How does a small protein hold on to a surface that mixes exposed backbone, greasy side chains and negative charge? Backbone needs hydrogen-bond partners, nonpolar groups favor burial, and carboxylates resist losing their water. This site on 2-amino-3-carboxymuconate-6-semialdehyde decarboxylase presents all three. Every structure and outcome here is computed rather than measured, and may be mistaken.

The target: MRSIDIHAHISPEGYIRAVEKEEDWYGVGGLSHRFHRAVPRTMWTPEQRLTDMDSLGVDVHVLSTNAVFYCYDADAAKVAAMDWECNDYVSQLTKDHPDRFAGLANLPMQDVAAAATELERAMTQLGLKGAMIDDHVNGITYDDPQFFPLWEVAEQTAP

The starting 64-residue minibinder: MEYTLEEQLKYIESFDRAFRRYYGDRIEEAKYYKDGDALVASYKLKNKKIFTFVFEDGEIILLF

Here is the predicted structure of the unmutated complex.
Amino acid sequence: MRSIDIHAHISPEGYIRAVEKEEDWYGVGGLSHRFHRAVPRTMWTPEQRLTDMDSLGVDVHVLSTNAVFYCYDADAAKVAAMDWECNDYVSQLTKDHPDRFAGLANLPMQDVAAAATELERAMTQLGLKGAMIDDHVNGITYDDPQFFPLWEVAEQTAP
Amino acid sequence: MEYTLEEQLKYIESFDRAFRRYYGDRIEEAKYYKDGDALVASYKLKNKKIFTFVFEDGEIILLF
Repeated sequence: MRSIDIHAHISPEGYIRAVEKEEDWYGVGGLSHRFHRAVPRTMWTPEQRLTDMDSLGVDVHVLSTNAVFYCYDADAAKVAAMDWECNDYVSQLTKDHPDRFAGLANLPMQDVAAAATELERAMTQLGLKGAMIDDHVNGITYDDPQFFPLWEVAEQTAP
Repeated sequence: MEYTLEEQLKYIESFDRAFRRYYGDRIEEAKYYKDGDALVASYKLKNKKIFTFVFEDGEIILLF
């Protein structure tokens, strides 16, 4: 029987280094840094995570960055750049450990065109299995037609 | 932002109605179920592609 955890949140290596230097990372800082220091497993290296998974008998983590990295109220171009780095990192982990890690993209949902572009990249180039998103974008829920182009990209790129 | 269970159910129903309206007859089958605290909507399209939306803790996981 395979044990799979779909809420396995990680921090990108670049963010971890910024926390260590007490520097903002694409505008993520302050309270977010305090949260990550207080919850050490969010700052684990892949090796520490694998060791914990082995000790608990968990076969697969479906990796994503946690909710502090959504940033839907921030500048879209900055968030898109951050997501590019986040998704590359998650992708590399899944390629390094394909039997233990699968990955979900973070998307710049405040800019649907940018989110669609990043989702296409995540699915067709990075081998990610989907995305993790907040349940709304600045008060707008996903029944709004503005998000439908994103679902079309998902259809076009799904295996 | 946290929602009551009633608000979350209304959201999921509104999303499902919008998704079905947009995709229309391209949807071959839809399944709705609970997996622990998660609510899951899975749509199989006529082109065999499956969209799965997992609604949990104010977040949505999209699986393709």

Each round alters the best design so far, initially this starting sequence.

## Round 1: Along the helix

Binder S14 grazes target D143, and binder A18 rests against it. What happens when both grow, in S14H/A18M?

Result: The design performs about the same in silico, and the changes are dropped. M18 reaches target W151 as well, while H14 still only grazes D143. Extra contact need not bring a gain.

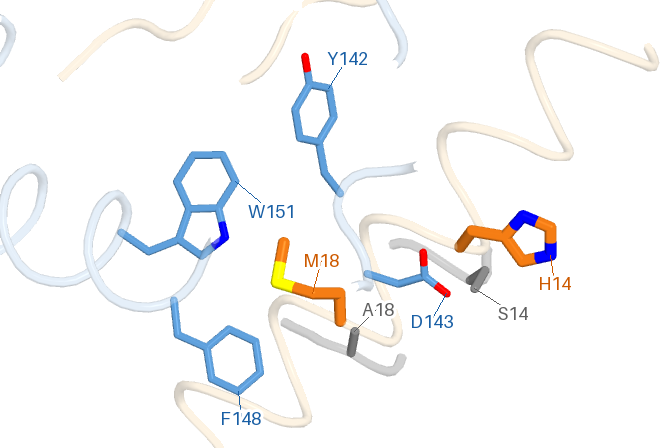
S14H/A18M near target D143 and W151, with old side chains gray, new ones orange and target residues blue. These views use one predicted model apiece and draw its polar contacts as dashes; only those that persist from model to model count as bonds in the text.

## Round 2: The pairing strand

E59, on the binder strand that pairs with the target, lies against target Y70 and hydrogen-bonds to it. How does E59Y fare?

Result: No real difference is expected, so E59 stays. The tyrosine hydrogen-bonds to target H7 and touches H7 and M132, apparently an even trade of partners.

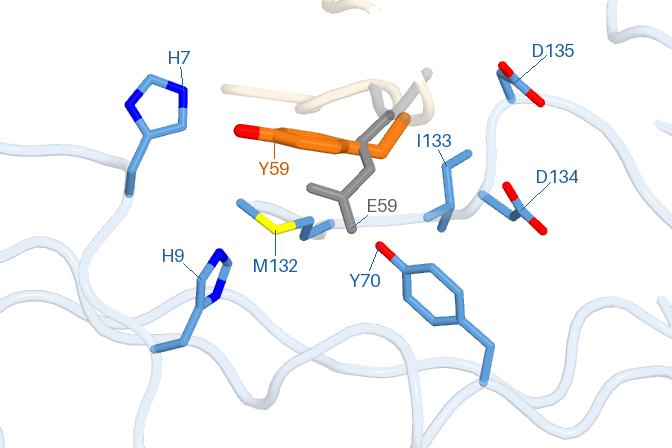
E59Y with target H7, Y70 and M132.

## Round 3: Similar side chains

Binder R26 forms a salt bridge from a loop to target E155, while binder F53 has no lasting target contact. Does R26K/F53Y matter?

Result: It is a tie in silico, and neither change is kept. K26 preserves the bridge and Y53 finds no steady partner, suggesting that either positive residue serves at 26.

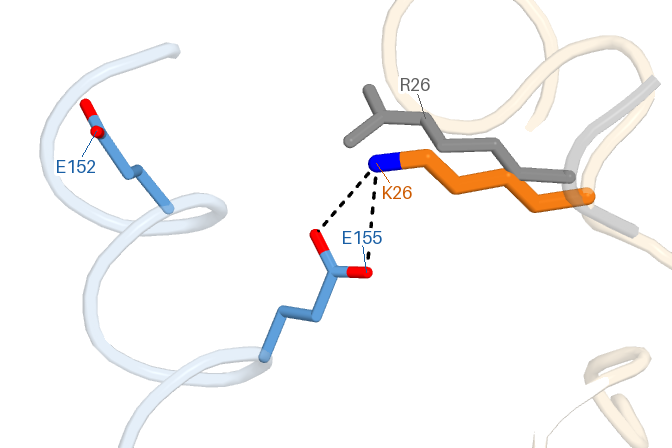
R26K beside target E152 and E155.

## Round 4: Moving a charge

On the binder's third strand, V54 brushes target I6, and E56 touches and hydrogen-bonds to target H7. What does V54E/E56L do?

Result: The pair is expected to be neutral and is set aside. L56 lies against H7 without the hydrogen bond, and E54 only skims I6 and H7. That bond may be dispensable.

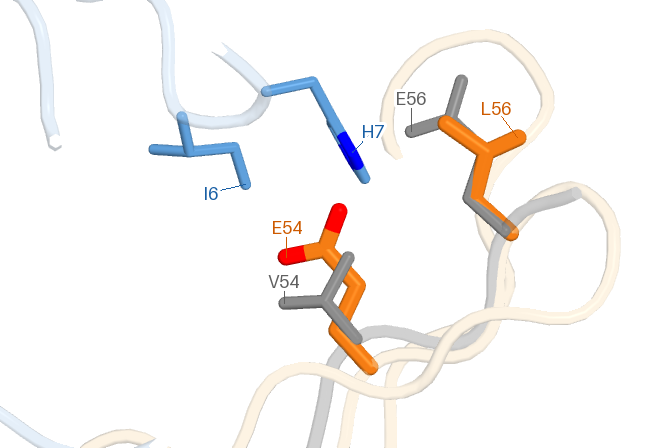
V54E/E56L with target I6 and H7.

## Round 5: A smaller helix residue

F19 in the binder's helix makes no sustained contact with the target. Can F19V make a difference?

Result: The variant outperforms in silico and becomes the best design so far. V19 has no steady contact at this stage either, so direct contacts do not explain the gain. Binder S14 now meets target T141, and binder A18 meets target Y142, so perhaps the helix settles differently.

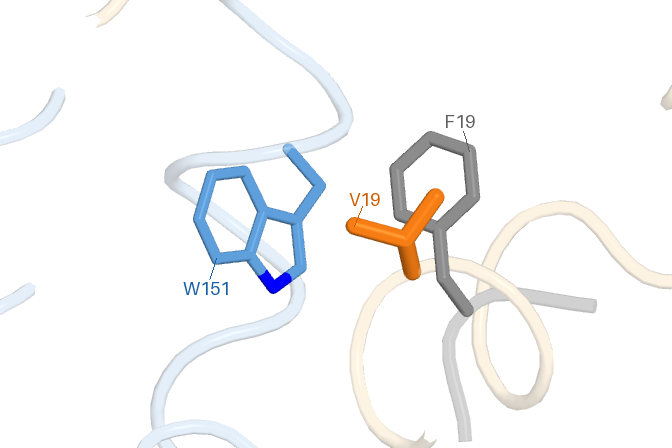
F19V near target W151.

## Round 6: Ring to charge

Binder F15 sits against the rings of target Y142 and W151, with acidic residues nearby. What follows from F15R?

Result: The change is expected to hurt, and F15 stays. R15 turns to target D135, making a salt bridge and a hydrogen bond to its backbone. These probably fail to repay the lost aromatic packing.

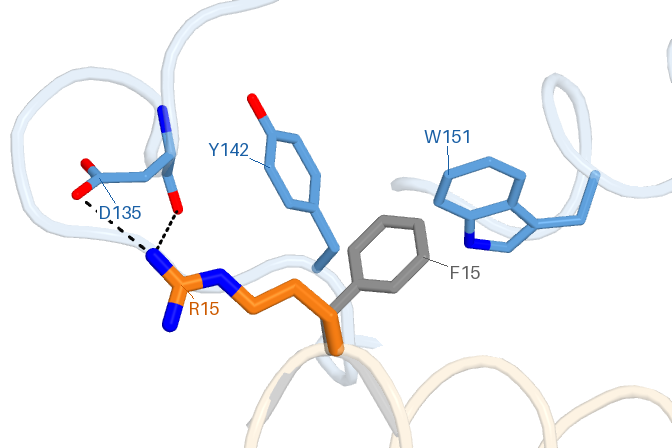
F15R among target D135, Y142 and W151.

## Round 7: Neighboring strands

Binder E56 hydrogen-bonds to target H7, and binder I61 touches target I6, H7, L104 and M132. How does E56M/I61A compare?

Result: It outperforms the best design so far in silico, and both changes carry forward. M56 rests on H7, A61 keeps only M132, and binder L63 takes up L104. Binder D57 also reaches H7, and binder E59 hydrogen-bonds to target H9. A smaller residue at 61 may let its neighbors approach, though neither change can be credited alone.

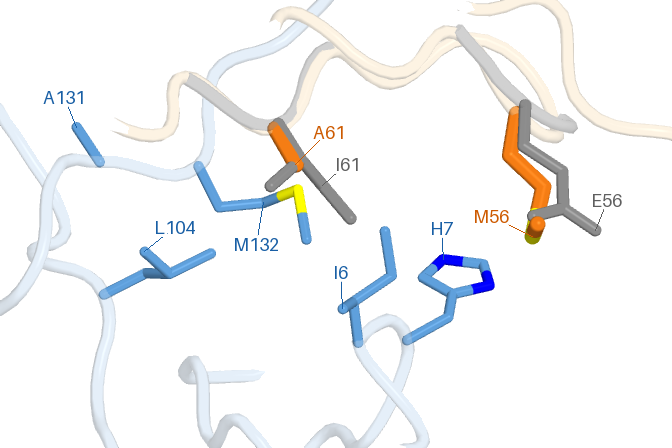
E56M/I61A with target I6, H7, L104 and M132.

## Round 8: Helix and strand

Binder Y22 lies across target F148, W151 and E152, while binder A61 touches target M132. What should we expect of Y22K/A61M?

Result: This pair underperforms badly in silico and is discarded. K22 forms a salt bridge with E152 but leaves both rings. M61 adds target I6 and L104, while binder L63 loses L104. Lost aromatic cover, crowding along the strand, or both could be responsible.

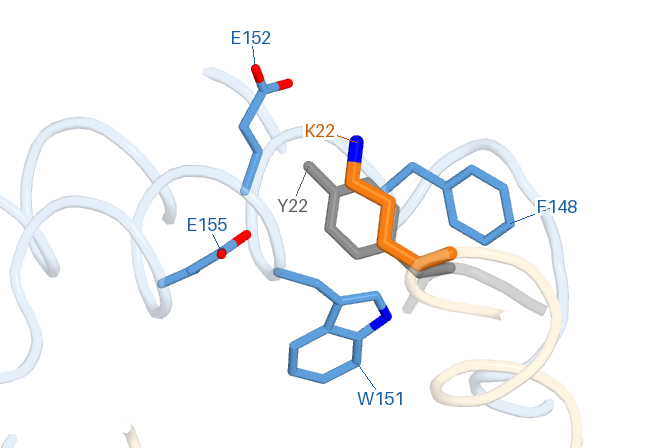
Y22K with target F148, W151 and E152.

## Round 9: A hydroxyl

Binder A18 now nestles against target Y142 and D143. What does one added oxygen do in A18S?

Result: Serine is expected to help and is kept. It stays against Y142 and hydrogen-bonds both to that residue's backbone and to target W151. A small hydroxyl seems to satisfy polar groups that alanine, or the earlier methionine, cannot serve as well.

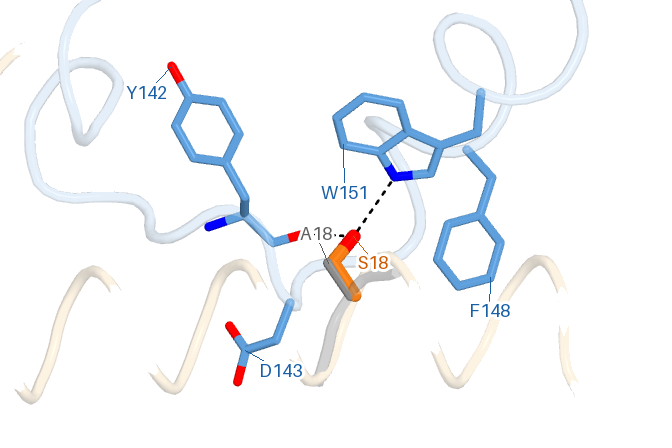
A18S beside target Y142, D143 and W151.

## Round 10: Leucine to lysine

Binder L62 pairs its backbone with target A131 and contacts target A131, I133 and W151. How is L62K received?

Result: It is expected to hurt severely, so L62 remains. The variant cannot be placed reliably on the target, leaving its contacts unknown. The likely cost is burying a charge among nonpolar groups.

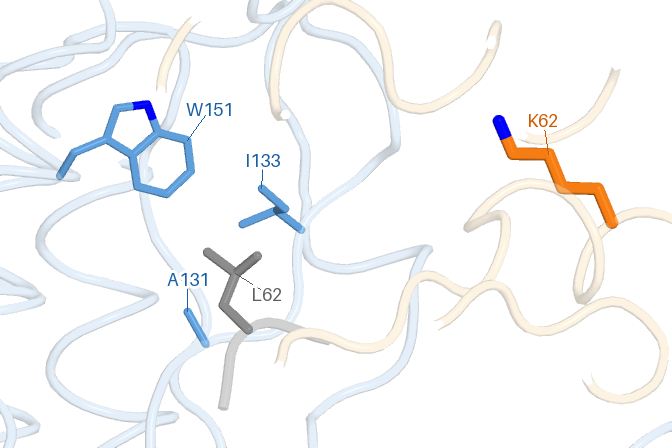
L62K, laid onto the earlier design's pose, with target A131, I133 and W151.

## Round 11: Two hydroxyls

Binder S14 now hydrogen-bonds to target T141 and D143. Binder Y23 leans on target W151 and E155 and hydrogen-bonds to the W151 backbone. What happens when S14A/Y23F removes both hydroxyls?

Result: The pair outperforms in silico and joins the best design so far. A14 fits against T141 and D143, with a backbone-to-backbone hydrogen bond to D143. F23 keeps its packing partners, and binder F53 gains W151 as binder L62 loses it. The hydroxyls may not have repaid their dehydration, but the two effects cannot be separated.

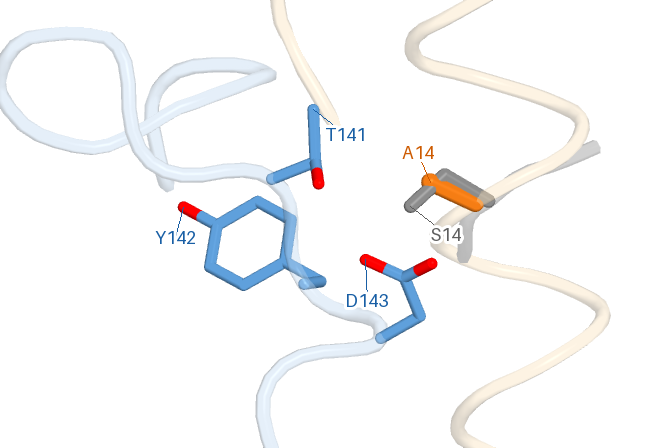
S14A with target T141, Y142 and D143.

## Round 12: The first strand

Binder E28 has no regular partner on the target. Does E28L shift anything?

Result: Performance is essentially level in silico, and E28 stays. Leucine finds no partner either, probably because the position lies away from the interface.

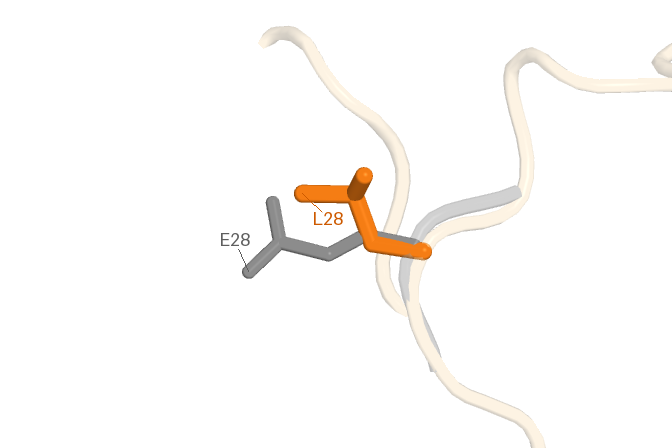
E28L, with no target residue close enough to draw.

## Round 13: The N-terminal loop

Binder Y3 touches target D135 and hydrogen-bonds to it and to target H136. What does a positive charge bring in Y3R?

Result: Little effect is expected, and Y3 is retained. R3 forms salt bridges with target D134 and D135 and still bonds to H136. Competition from water may leave these bridges worth no more than the tyrosine's contacts.

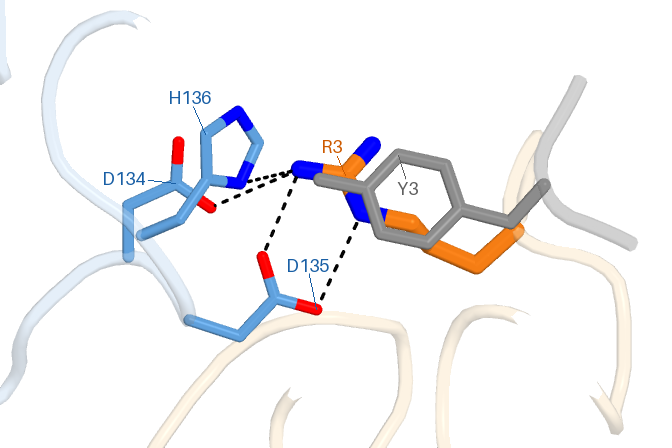
Y3R near target D134, D135 and H136.

## Round 14: One longer, one shorter

Binder S18 hydrogen-bonds to target W151 and the Y142 backbone, while binder M56 covers target I6 and H7. Where does S18K/M56V lead?

Result: In silico it underperforms by a wide margin and is rejected. K18 lies along target T141, Y142 and D143 without either hydrogen bond, and V56 keeps only H7. Binder Y11 also loses target D135, H136 and T141. Lysine may unseat the helix, though valine could share the blame.

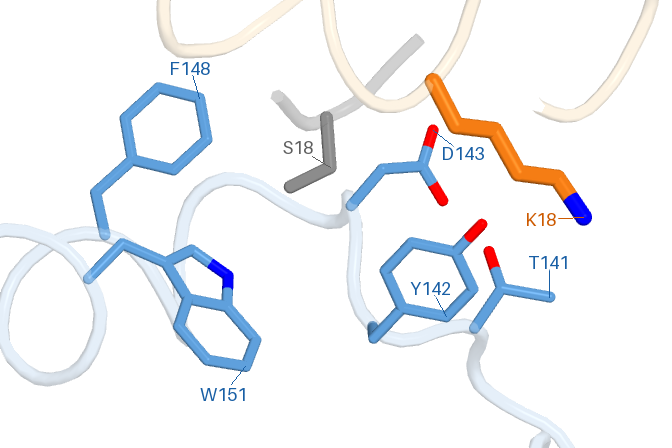
S18K with target T141, Y142, D143 and W151.

## Round 15: Alanine to glutamate

Binder A14 sits against target T141 and D143, with a backbone hydrogen bond to the latter. What about A14E?

Result: Glutamate is expected to hurt, so alanine stays. E14 touches the same residues, but the backbone bond disappears and binder F53 leaves target W151. Repulsion from D143 is a plausible cause.

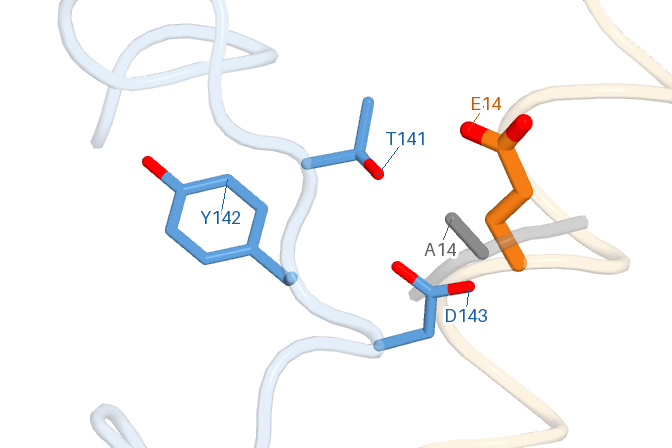
A14E beside target T141 and D143.

## Round 16: Two tyrosines

Binder Y3 still hydrogen-bonds to target D135 and H136, and Y32, on the binder's first strand, has no stable target contact. How does Y3R/Y32F do?

Result: The designs are about even in silico, and neither change is adopted. R3 again bridges to target D134 and D135 and bonds to H136, while F32 remains uninvolved. This fits the apparently even exchange in round 13.

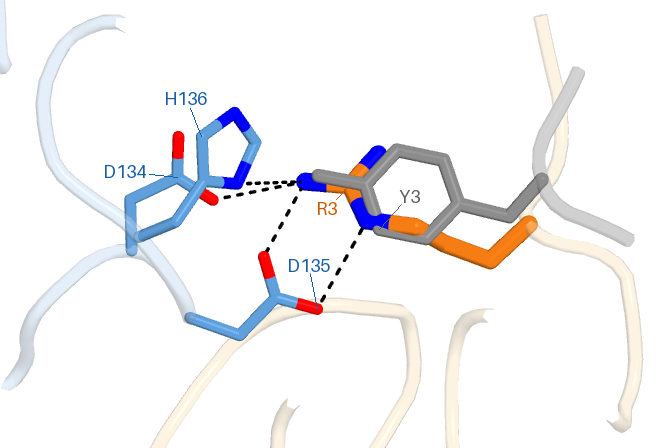
Y3R with target D134, D135 and H136.

## What the target wants

The best design overall carries S14A/A18S/F19V/Y23F/E56M/I61A and far outperforms the start in silico, with a confidently predicted interface.

Its sequence: MEYTLEEQLKYIEAFDRSVRRYFGDRIEEAKYYKDGDALVASYKLKNKKIFTFVFMDGEIALLF

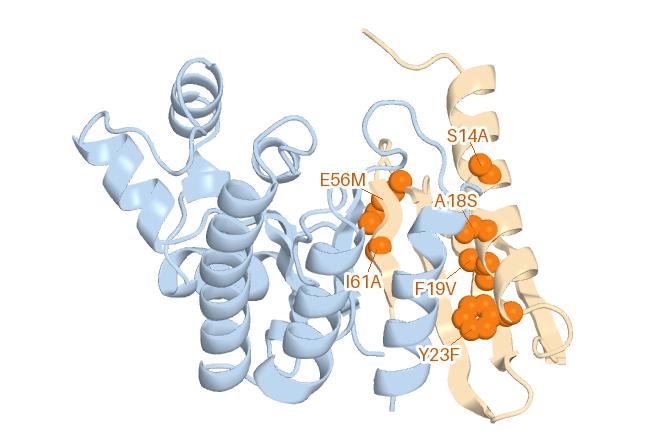
The final complex, with the target pale blue, the binder pale orange and side chains that differ from the start as orange spheres.

The predictions favor backbone pairing of binder G58, I60, L62 and F64 with target D135, I133, A131 and K129, respectively. Nonpolar side chains support that pairing, with L62 against target A131 and I133, and F64 against target L119, M123 and A154. Nearby, methionine at binder position 56 and alanine at 61 are favored as a pair.

On the binder's helix, they favor aromatic rings at 15, 22 and 23 around target W151, a small hydrogen-bonding residue at 18, and alanine over glutamate at 14. Valine is preferred to phenylalanine at 19, where it touches W151 in the final design. At loop position 26, either arginine or lysine can meet target E155.

The predictions argue against positive charge at binder positions 15 and 62 and, less certainly, lysine at 18 or 22. No variant whose changed residue gains a salt bridge comes out ahead, so despite this site's acids, they favor close nonpolar fit and well-placed hydrogen bonds over added charge.